The target is an aminoglycoside phosphotransferase domain-containing protein from Penicillium antarcticum.

Target sequence: MGTFDSYLPPALSAETITILILSLNLPAPSSIEPLQVKAAFHSIYLIHFPSTEEISARANMDGTVTLVLRVSSRQLPGIKTSNEVGVMTWVHQHTSIPVPAIIRYDATENHVTRHEFTLLEKAAGISIDQIYATLSDSVKTQMIHQLTEYLIELHAQPWYDGYVGGLTLTQTGELARGPPIDESF

Starting minibinder: SYKELLKKILEELSQGGDDSIKEIKKIIEDFFKENGDYSDDYKNFFTEIFSTLLRKGNIELKVKED

Co-folded model of the target and the binder:
């Protein structure tokens, strides 16, 4: 698409990312690793920290911490970041489905990166976007089993059954909790 | 069944394209056409929640290789 370059975040320098991290009241990273992924609308960085002492997040086995910085494009201003944060936060708080915690986020452009971002724990275990076709039948079966358990838990949530007039989804899928006024965006 | 739904979703995710989430939403919508007892609000809510969880890095799986 010819317009992607005007809306995509530029490649952020380690200096810019470090300034952002410090502005979020987090310690200085030990290293910053850009990920080369096929993500049309995001720039993704691994942010490594030497210990958990000043970060309330899951540690790696060696005691270090890795966070994932996702910097979003401007094509969907505010909507996508708020929706993902809302969904991930709700799931983390109300279910046993294992999702990474949101450490920080900003659905505005009012900071050094000039783009919306989320900063979250790195997911433990196997990522669902792994190349499924190369996995053994045993691994595929385990994935289906775990996802089925998650789907059943999500389906059983009481607010699905109890809604008659108090809960709506926005057209972007953002949850609105109880307020009668439009909170989309 | 949910297992058949999830097999289709995982096969779509394994292709790794930028359009995978759009195709996954279509797969979920087709599943709900076969099971029309749900309200439109529930179907929309479930589709958005589940498709969001399936985005890269948002859900954790623990599996062992054989």
């Amino acid at each position: 698409m010819g317009t992607f370059d005007s809306y995509l975040p530029p490649a952020l320098s380690a200096e810019t990312i470090t300034i952002l991290i410090l502005s979020l009241n987090l310690p200085a990273p030990s290293s910053i690793e850009p990920l080369q992924v096929k993500a049309a609308f995001h720039s993704i960085y691994l942010i490594h920290f030497p210990s958990t002492e000043e970060i309330s997040a899951r540690a790696n086995m060696d005691g270090t911490v890795t966070l994932v910085l996702r910097v979003s494009s401007r094509q969907l201003p505010g909507i996508k970041t708020s929706n993902e944060v809302g969904v991930m936060t709700w799931v983390h708080q109300h279910t046993s489905i294992p999702v990474p915690a949101i450490i920080r986020y900003d659905a505005t452009e009012n900071h050094v990166t000039r783009h919306e971002f989320t900063l979250l724990e790195k997911a433990a275990g196997i990522s669902i976007d792994q190349i499924y076709a190369t996995l053994s039948d045993s691994v595929k079966t385990q994935m289906i089993h775990q996802l089925t358990e998650y789907l059943i838990e999500l389906h059983a949530q009481p607010w699905y059954d109890g809604y008659v007039g108090g809960l709506t989804l926005t057209q972007t899928g953002e949850l609105a909790r109880g307020p009668p006024i439009d909170e989309s965006f | 069944s949910y297992k058949e739904l999830l097999k289709k979703i995982l096969e779509e995710l394994s292709q790794g394209g930028d359009d995978s989430i759009k195709e996954i939403k279509k797969i979920i919508e087709d599943f709900f056409k076969e099971n029309g007892d749900y309200s439109d609000d529930y179907k929309n809510f479930f589709t958005e929640i589940f498709s969001t969880l399936l985005r890269k890095g948002n859900i954790e799986l623990k599996v062992k290789e054989d």

Every structure here is a computed model, and each gain, loss or tie in binding is likewise calculated rather than measured.

Y38F/V63L ranks worse than the starting binder. F38, in a loop, moves closer to target H155, while L63 in the C-terminal tail adds target I126 to valine's contacts with V139, Q142 and M143. These gains don't explain the decline, and the parent sequence stays.

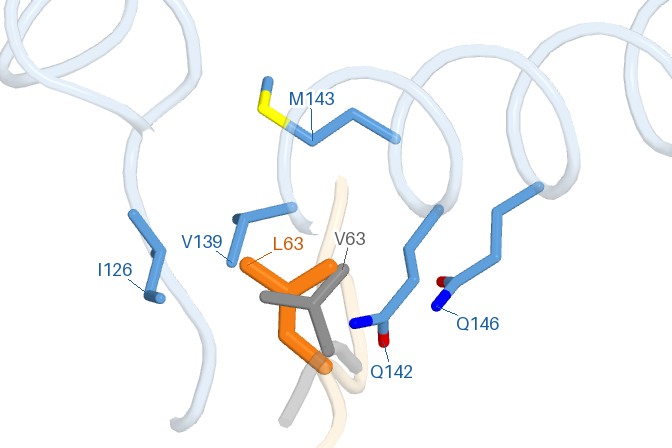
V63L near target I126, V139, Q142 and M143, with the old side chain gray, the new one orange and target residues blue. Each close-up shows one of several predicted models, with close polar atoms joined by dashes; some don't hold up in repeat predictions, and the text doesn't count them.

F50D/E65R is predicted to destabilize the complex severely. F50 in helix 3 rests against target L151, and E65 in the tail lies over target V139. The variant has no reliable modelled pose, but placing a carboxylate against leucine is a plausible cost.

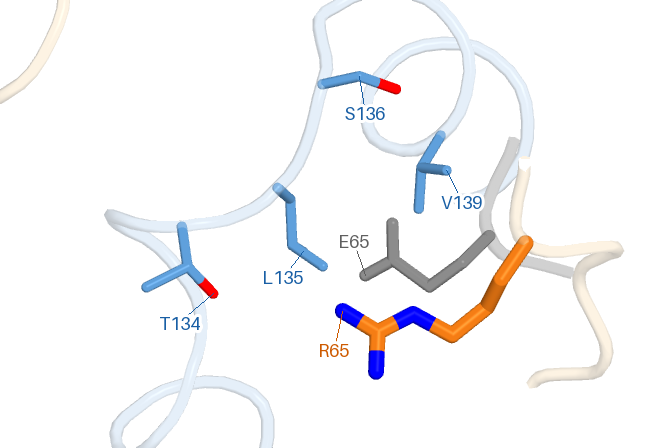
E65R with target T134, L135, S136 and V139.

With D41Y/L61K, predicted affinity decreases sharply. D41 in helix 3 only grazes target Y163, whereas L61 in the tail nestles among target M143, Q146, L147 and Y150. The binder cannot be placed with confidence, perhaps because that largely nonpolar site accommodates a charge poorly.

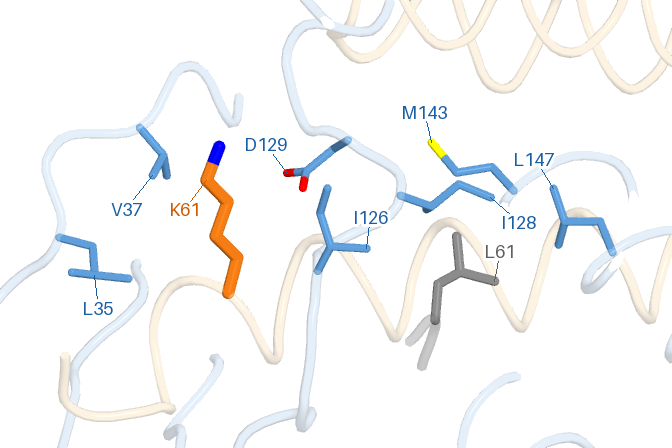
L61K near target I126, I128, M143 and L147, with the variant overlaid on the earlier design's pose.

Y42L/E65R ranks far worse. Y42 in helix 3 leans on target H155 and hydrogen bonds to it, a bond leucine cannot make. The pose is again uncertain, and since E65R appeared in an earlier steep loss, either mutation could be responsible.

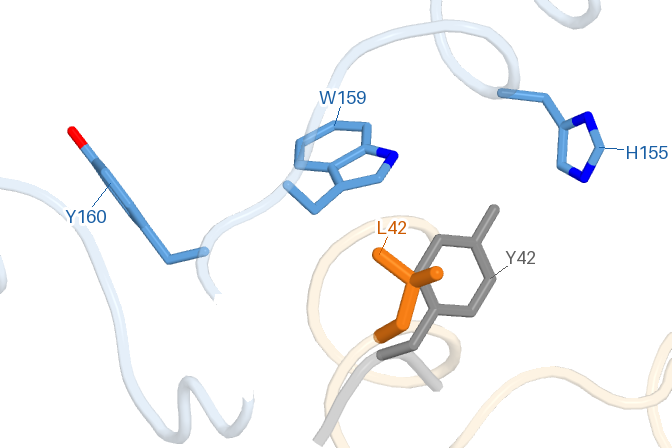
Y42L with target H155, W159 and Y160.

F45L leaves predicted affinity about unchanged, so it is not kept. In helix 3, F45 touches target W159 and Y160, while leucine touches W159 and Y163. A fairly large aliphatic side chain apparently serves this aromatic patch about as well as a ring.

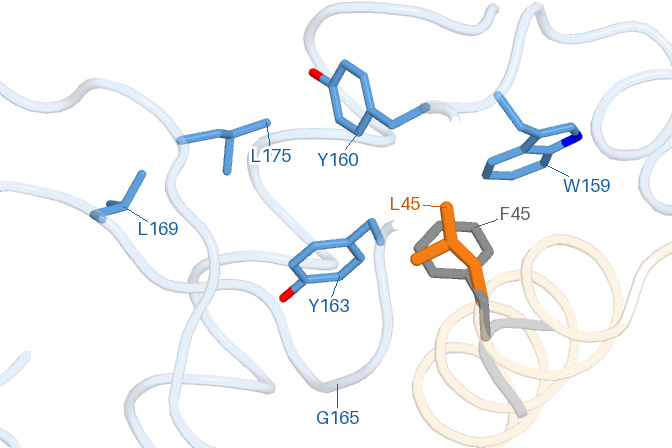
F45L beside target W159, Y160 and Y163.

E48N is predicted to stabilize the complex and enters the parent sequence. This helix 3 glutamate had no lasting target contact, but asparagine hydrogen bonds to target N83 and touches I181. Binder F45 also picks up target W90. The short, neutral amide can both donate and accept hydrogen bonds, which probably suits it to N83.

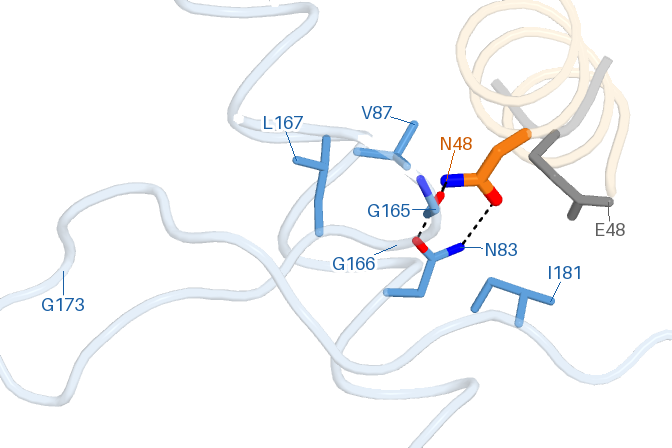
E48N with target N83, V87 and I181.

K3P/Y42H ranks better and is carried forward. Near the start of helix 1, where proline is often tolerated, P3 touches target I144 just as lysine did. H42 keeps tyrosine's contact with target W159 but gives up H155. Farther away, binder Q15 and D18 gain backbone hydrogen bonds to target K38. Those may contribute, but the credit cannot be divided between the mutations.

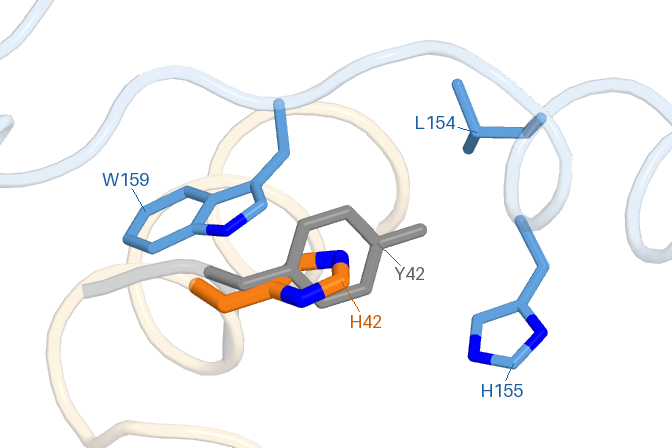
Y42H with target L154, H155 and W159.

K7I/I49L is roughly level by the score, and the parent sequence stands. I7 in helix 1 settles against target Y132, which lysine only brushed. L49 in helix 3 retains target V87 and W90 but loses L154. The gain and loss may offset each other, or both may be minor.

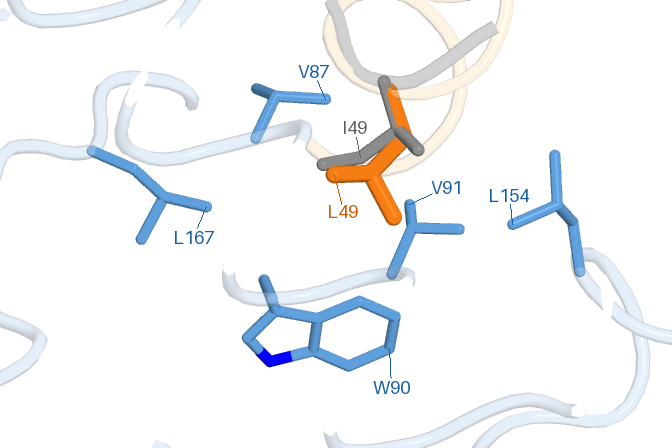
I49L among target V87, W90, V91 and L154.

I49E/K56I is expected to hurt badly. I49 occupies the hydrophobic patch formed by target V87, W90 and L154. K56, at the end of helix 3, has a salt bridge to target D129 and a hydrogen bond to S127. No dependable pose emerges, and both burying an acid and removing those polar links could be costly.

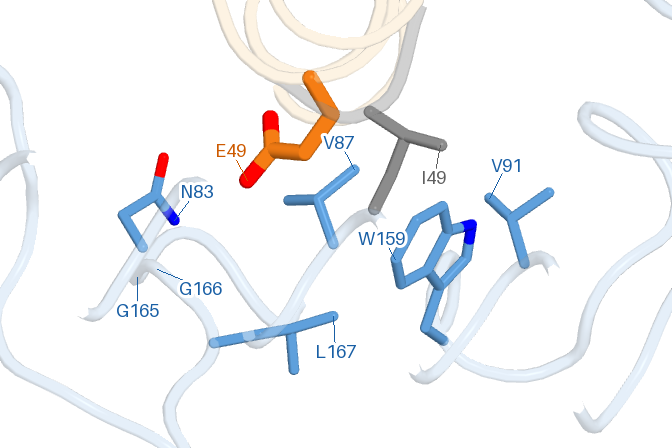
I49E near target V87, V91, W159 and L167.

Predicted affinity decreases with F50W/K64H. W50 touches target L151 and L154 as phenylalanine did, and H64 in the tail preserves the backbone hydrogen bond to target Q142. Elsewhere, binder L6 loses target L151 and binder D18 loses its bond to target K38. The bulkier indole may nudge the helices, though that is only an inference.

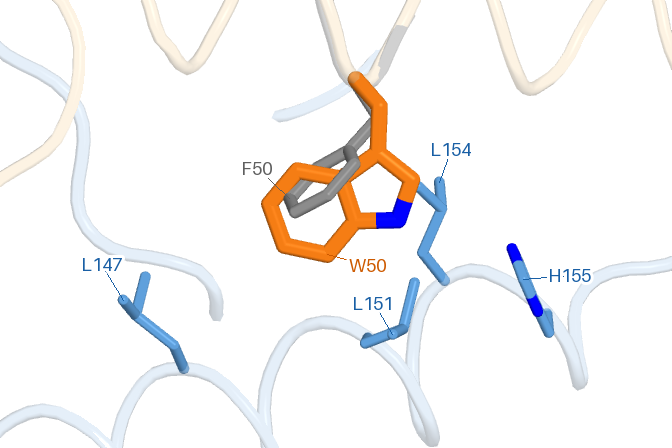
F50W with target L147, L151, L154 and H155.

E60Q ranks far worse. E60 in the tail forms a salt bridge with target R58 and hydrogen bonds involving target P98, A124 and Y150. Glutamine loses all of these and simply lies against target A123 and S127. Since the two side chains are nearly the same size, the negative charge probably holds this stretch in place.

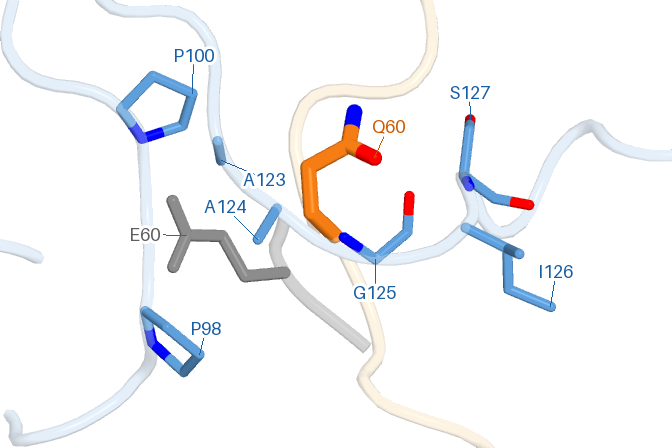
E60Q near target P98, A123, A124 and S127.

H42S/T52W is far inferior by the score. Both positions are in helix 3, with H42 against target W159 and T52 against target E84 and V87. Serine may be too small for the first site, or tryptophan too large for the second. Without a trustworthy pose, the cause stays open.

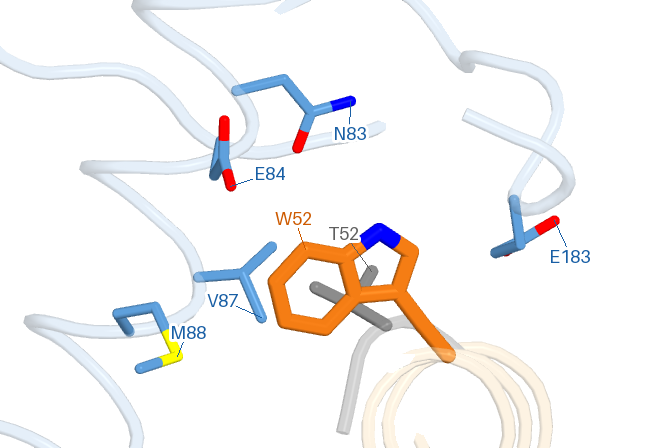
T52W with target N83, E84, V87 and M88.

R55D/G57H is predicted to destabilize the complex greatly. In helix 3, D55 turns arginine's repulsion with target R70 into a salt bridge, but sits near the like-charged target E84. H57 reaches target I44 and V68 from a loop where glycine made little contact. Meanwhile, helix 1 loses contacts with target I131, M143 and I144, so the tight turn may need glycine's flexibility.

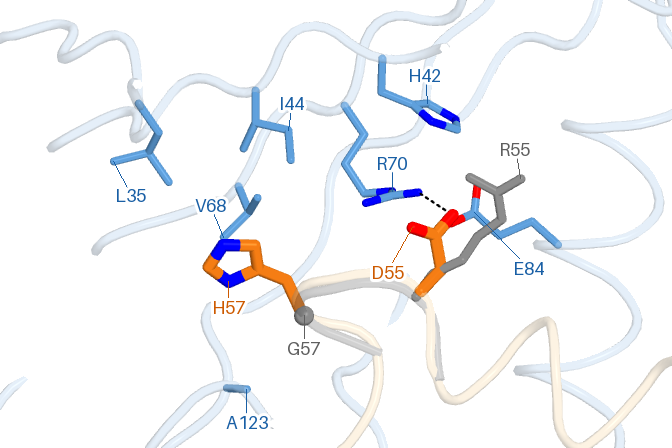
R55D and G57H with target I44, V68, R70 and E84.

With N44K/K56Y, predicted affinity increases, and both mutations join the parent sequence. N44 in helix 3 had no persistent partner, whereas lysine lies along target V164. Y56 trades lysine's links to target V37, S127 and D129 for contact with target H42 and E84. The binder's own H42 also gains a hydrogen bond to target H155. Added packing may outweigh the lost salt bridge, although neither mutation is tested alone.

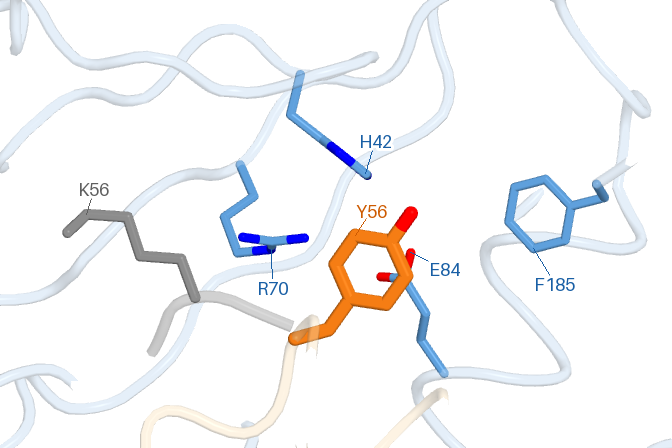
K56Y near target H42, R70, E84 and F185, with the old binder overlaid on the new pose.

F45V/G57V ranks much worse. F45 spans target W90, W159 and Y163, but valine reaches only W159. V57 gains target M88, at the price of putting a branched side chain in the turn. Leucine was tolerated at position 45, so valine may be too short, though the lost glycine could also account for the drop.

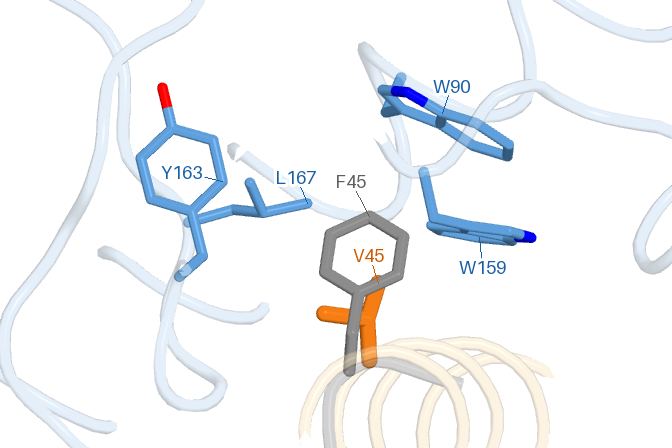
F45V with target W90, W159, Y163 and L167.

H42Y/L61K is expected to hurt substantially. Y42 keeps the hydrogen bond to target H155 and still touches W159, though it no longer hydrogen bonds to that residue. K61 makes no sustained contact where leucine engaged target M143, Q146 and L147. Tyrosine was workable at position 42 in the starting binder, so lysine is the likelier cause.

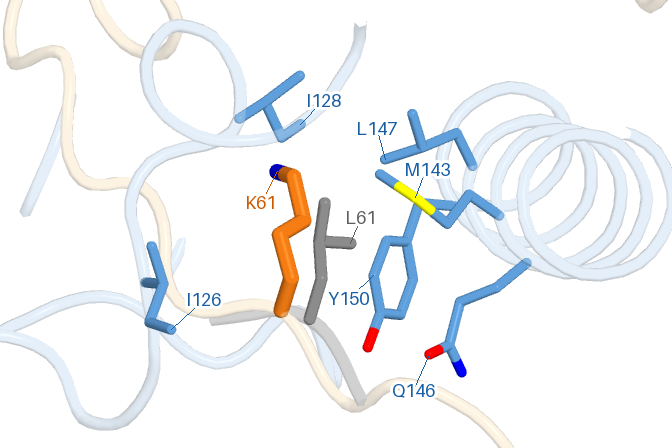
L61K among target M143, Q146, L147 and Y150.

Y2F/E60V is predicted to destabilize the complex markedly. F2 in helix 1 stays against target T148, L151 and I152 but lacks tyrosine's hydrogen bond to H155. V60 keeps the backbone bond to target P98 while losing the R58 salt bridge and the bond to A124. Together with E60Q, this points to the missing carboxylate, though Y2F may contribute.

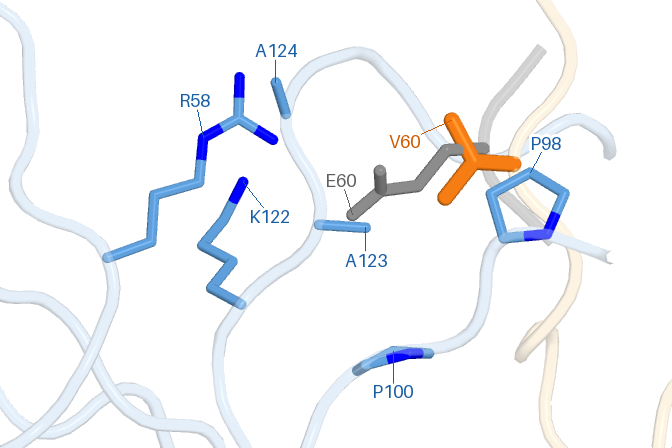
E60V with target R58, P98, A123 and A124.

The best design carries K3P/Y42H/N44K/E48N/K56Y. It ranks far better than the start, and its interface is predicted with confidence.

Final sequence: SYPELLKKILEELSQGGDDSIKEIKKIIEDFFKENGDYSDDHKKFFTNIFSTLLRYGNIELKVKED

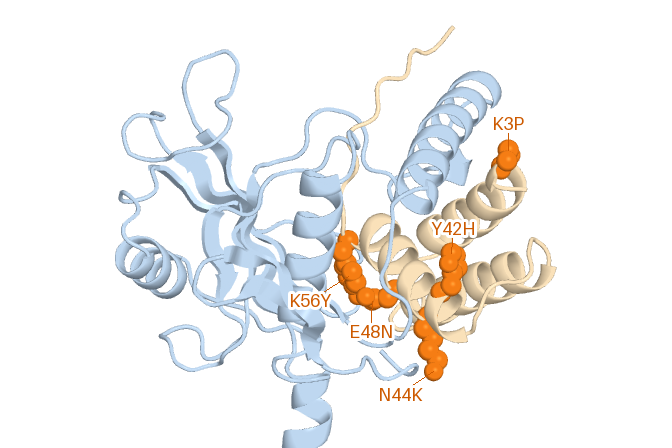
The final complex, with the target pale blue, the binder pale orange and side chains that differ from the start as orange spheres.

For this target, the predictions favor a hydrophobic core with well-placed polar groups around it. Binder Y2, L6 and L10 cover the target helix running from M143 to I152. F45, I49 and F50 cover target V87, W90, L151, L154 and W159, and L61 fills the site by target M143 and L147. Leucine appears acceptable at positions 45 and 49.

Among polar positions, the clearest preferences are glutamate at 60, facing target R58, and asparagine at 48, facing target N83. Histidine at 42, lysine at 44, tyrosine at 56 and proline at 3 are favored only as parts of paired mutations.

Above all, the predictions argue against neutralizing E60. With less certainty, because these mutations came in pairs, they also disfavor charges at 49, 50 and 61, arginine at 65, a short side chain at 42 or 45, tryptophan at 50 or 52, and replacing G57.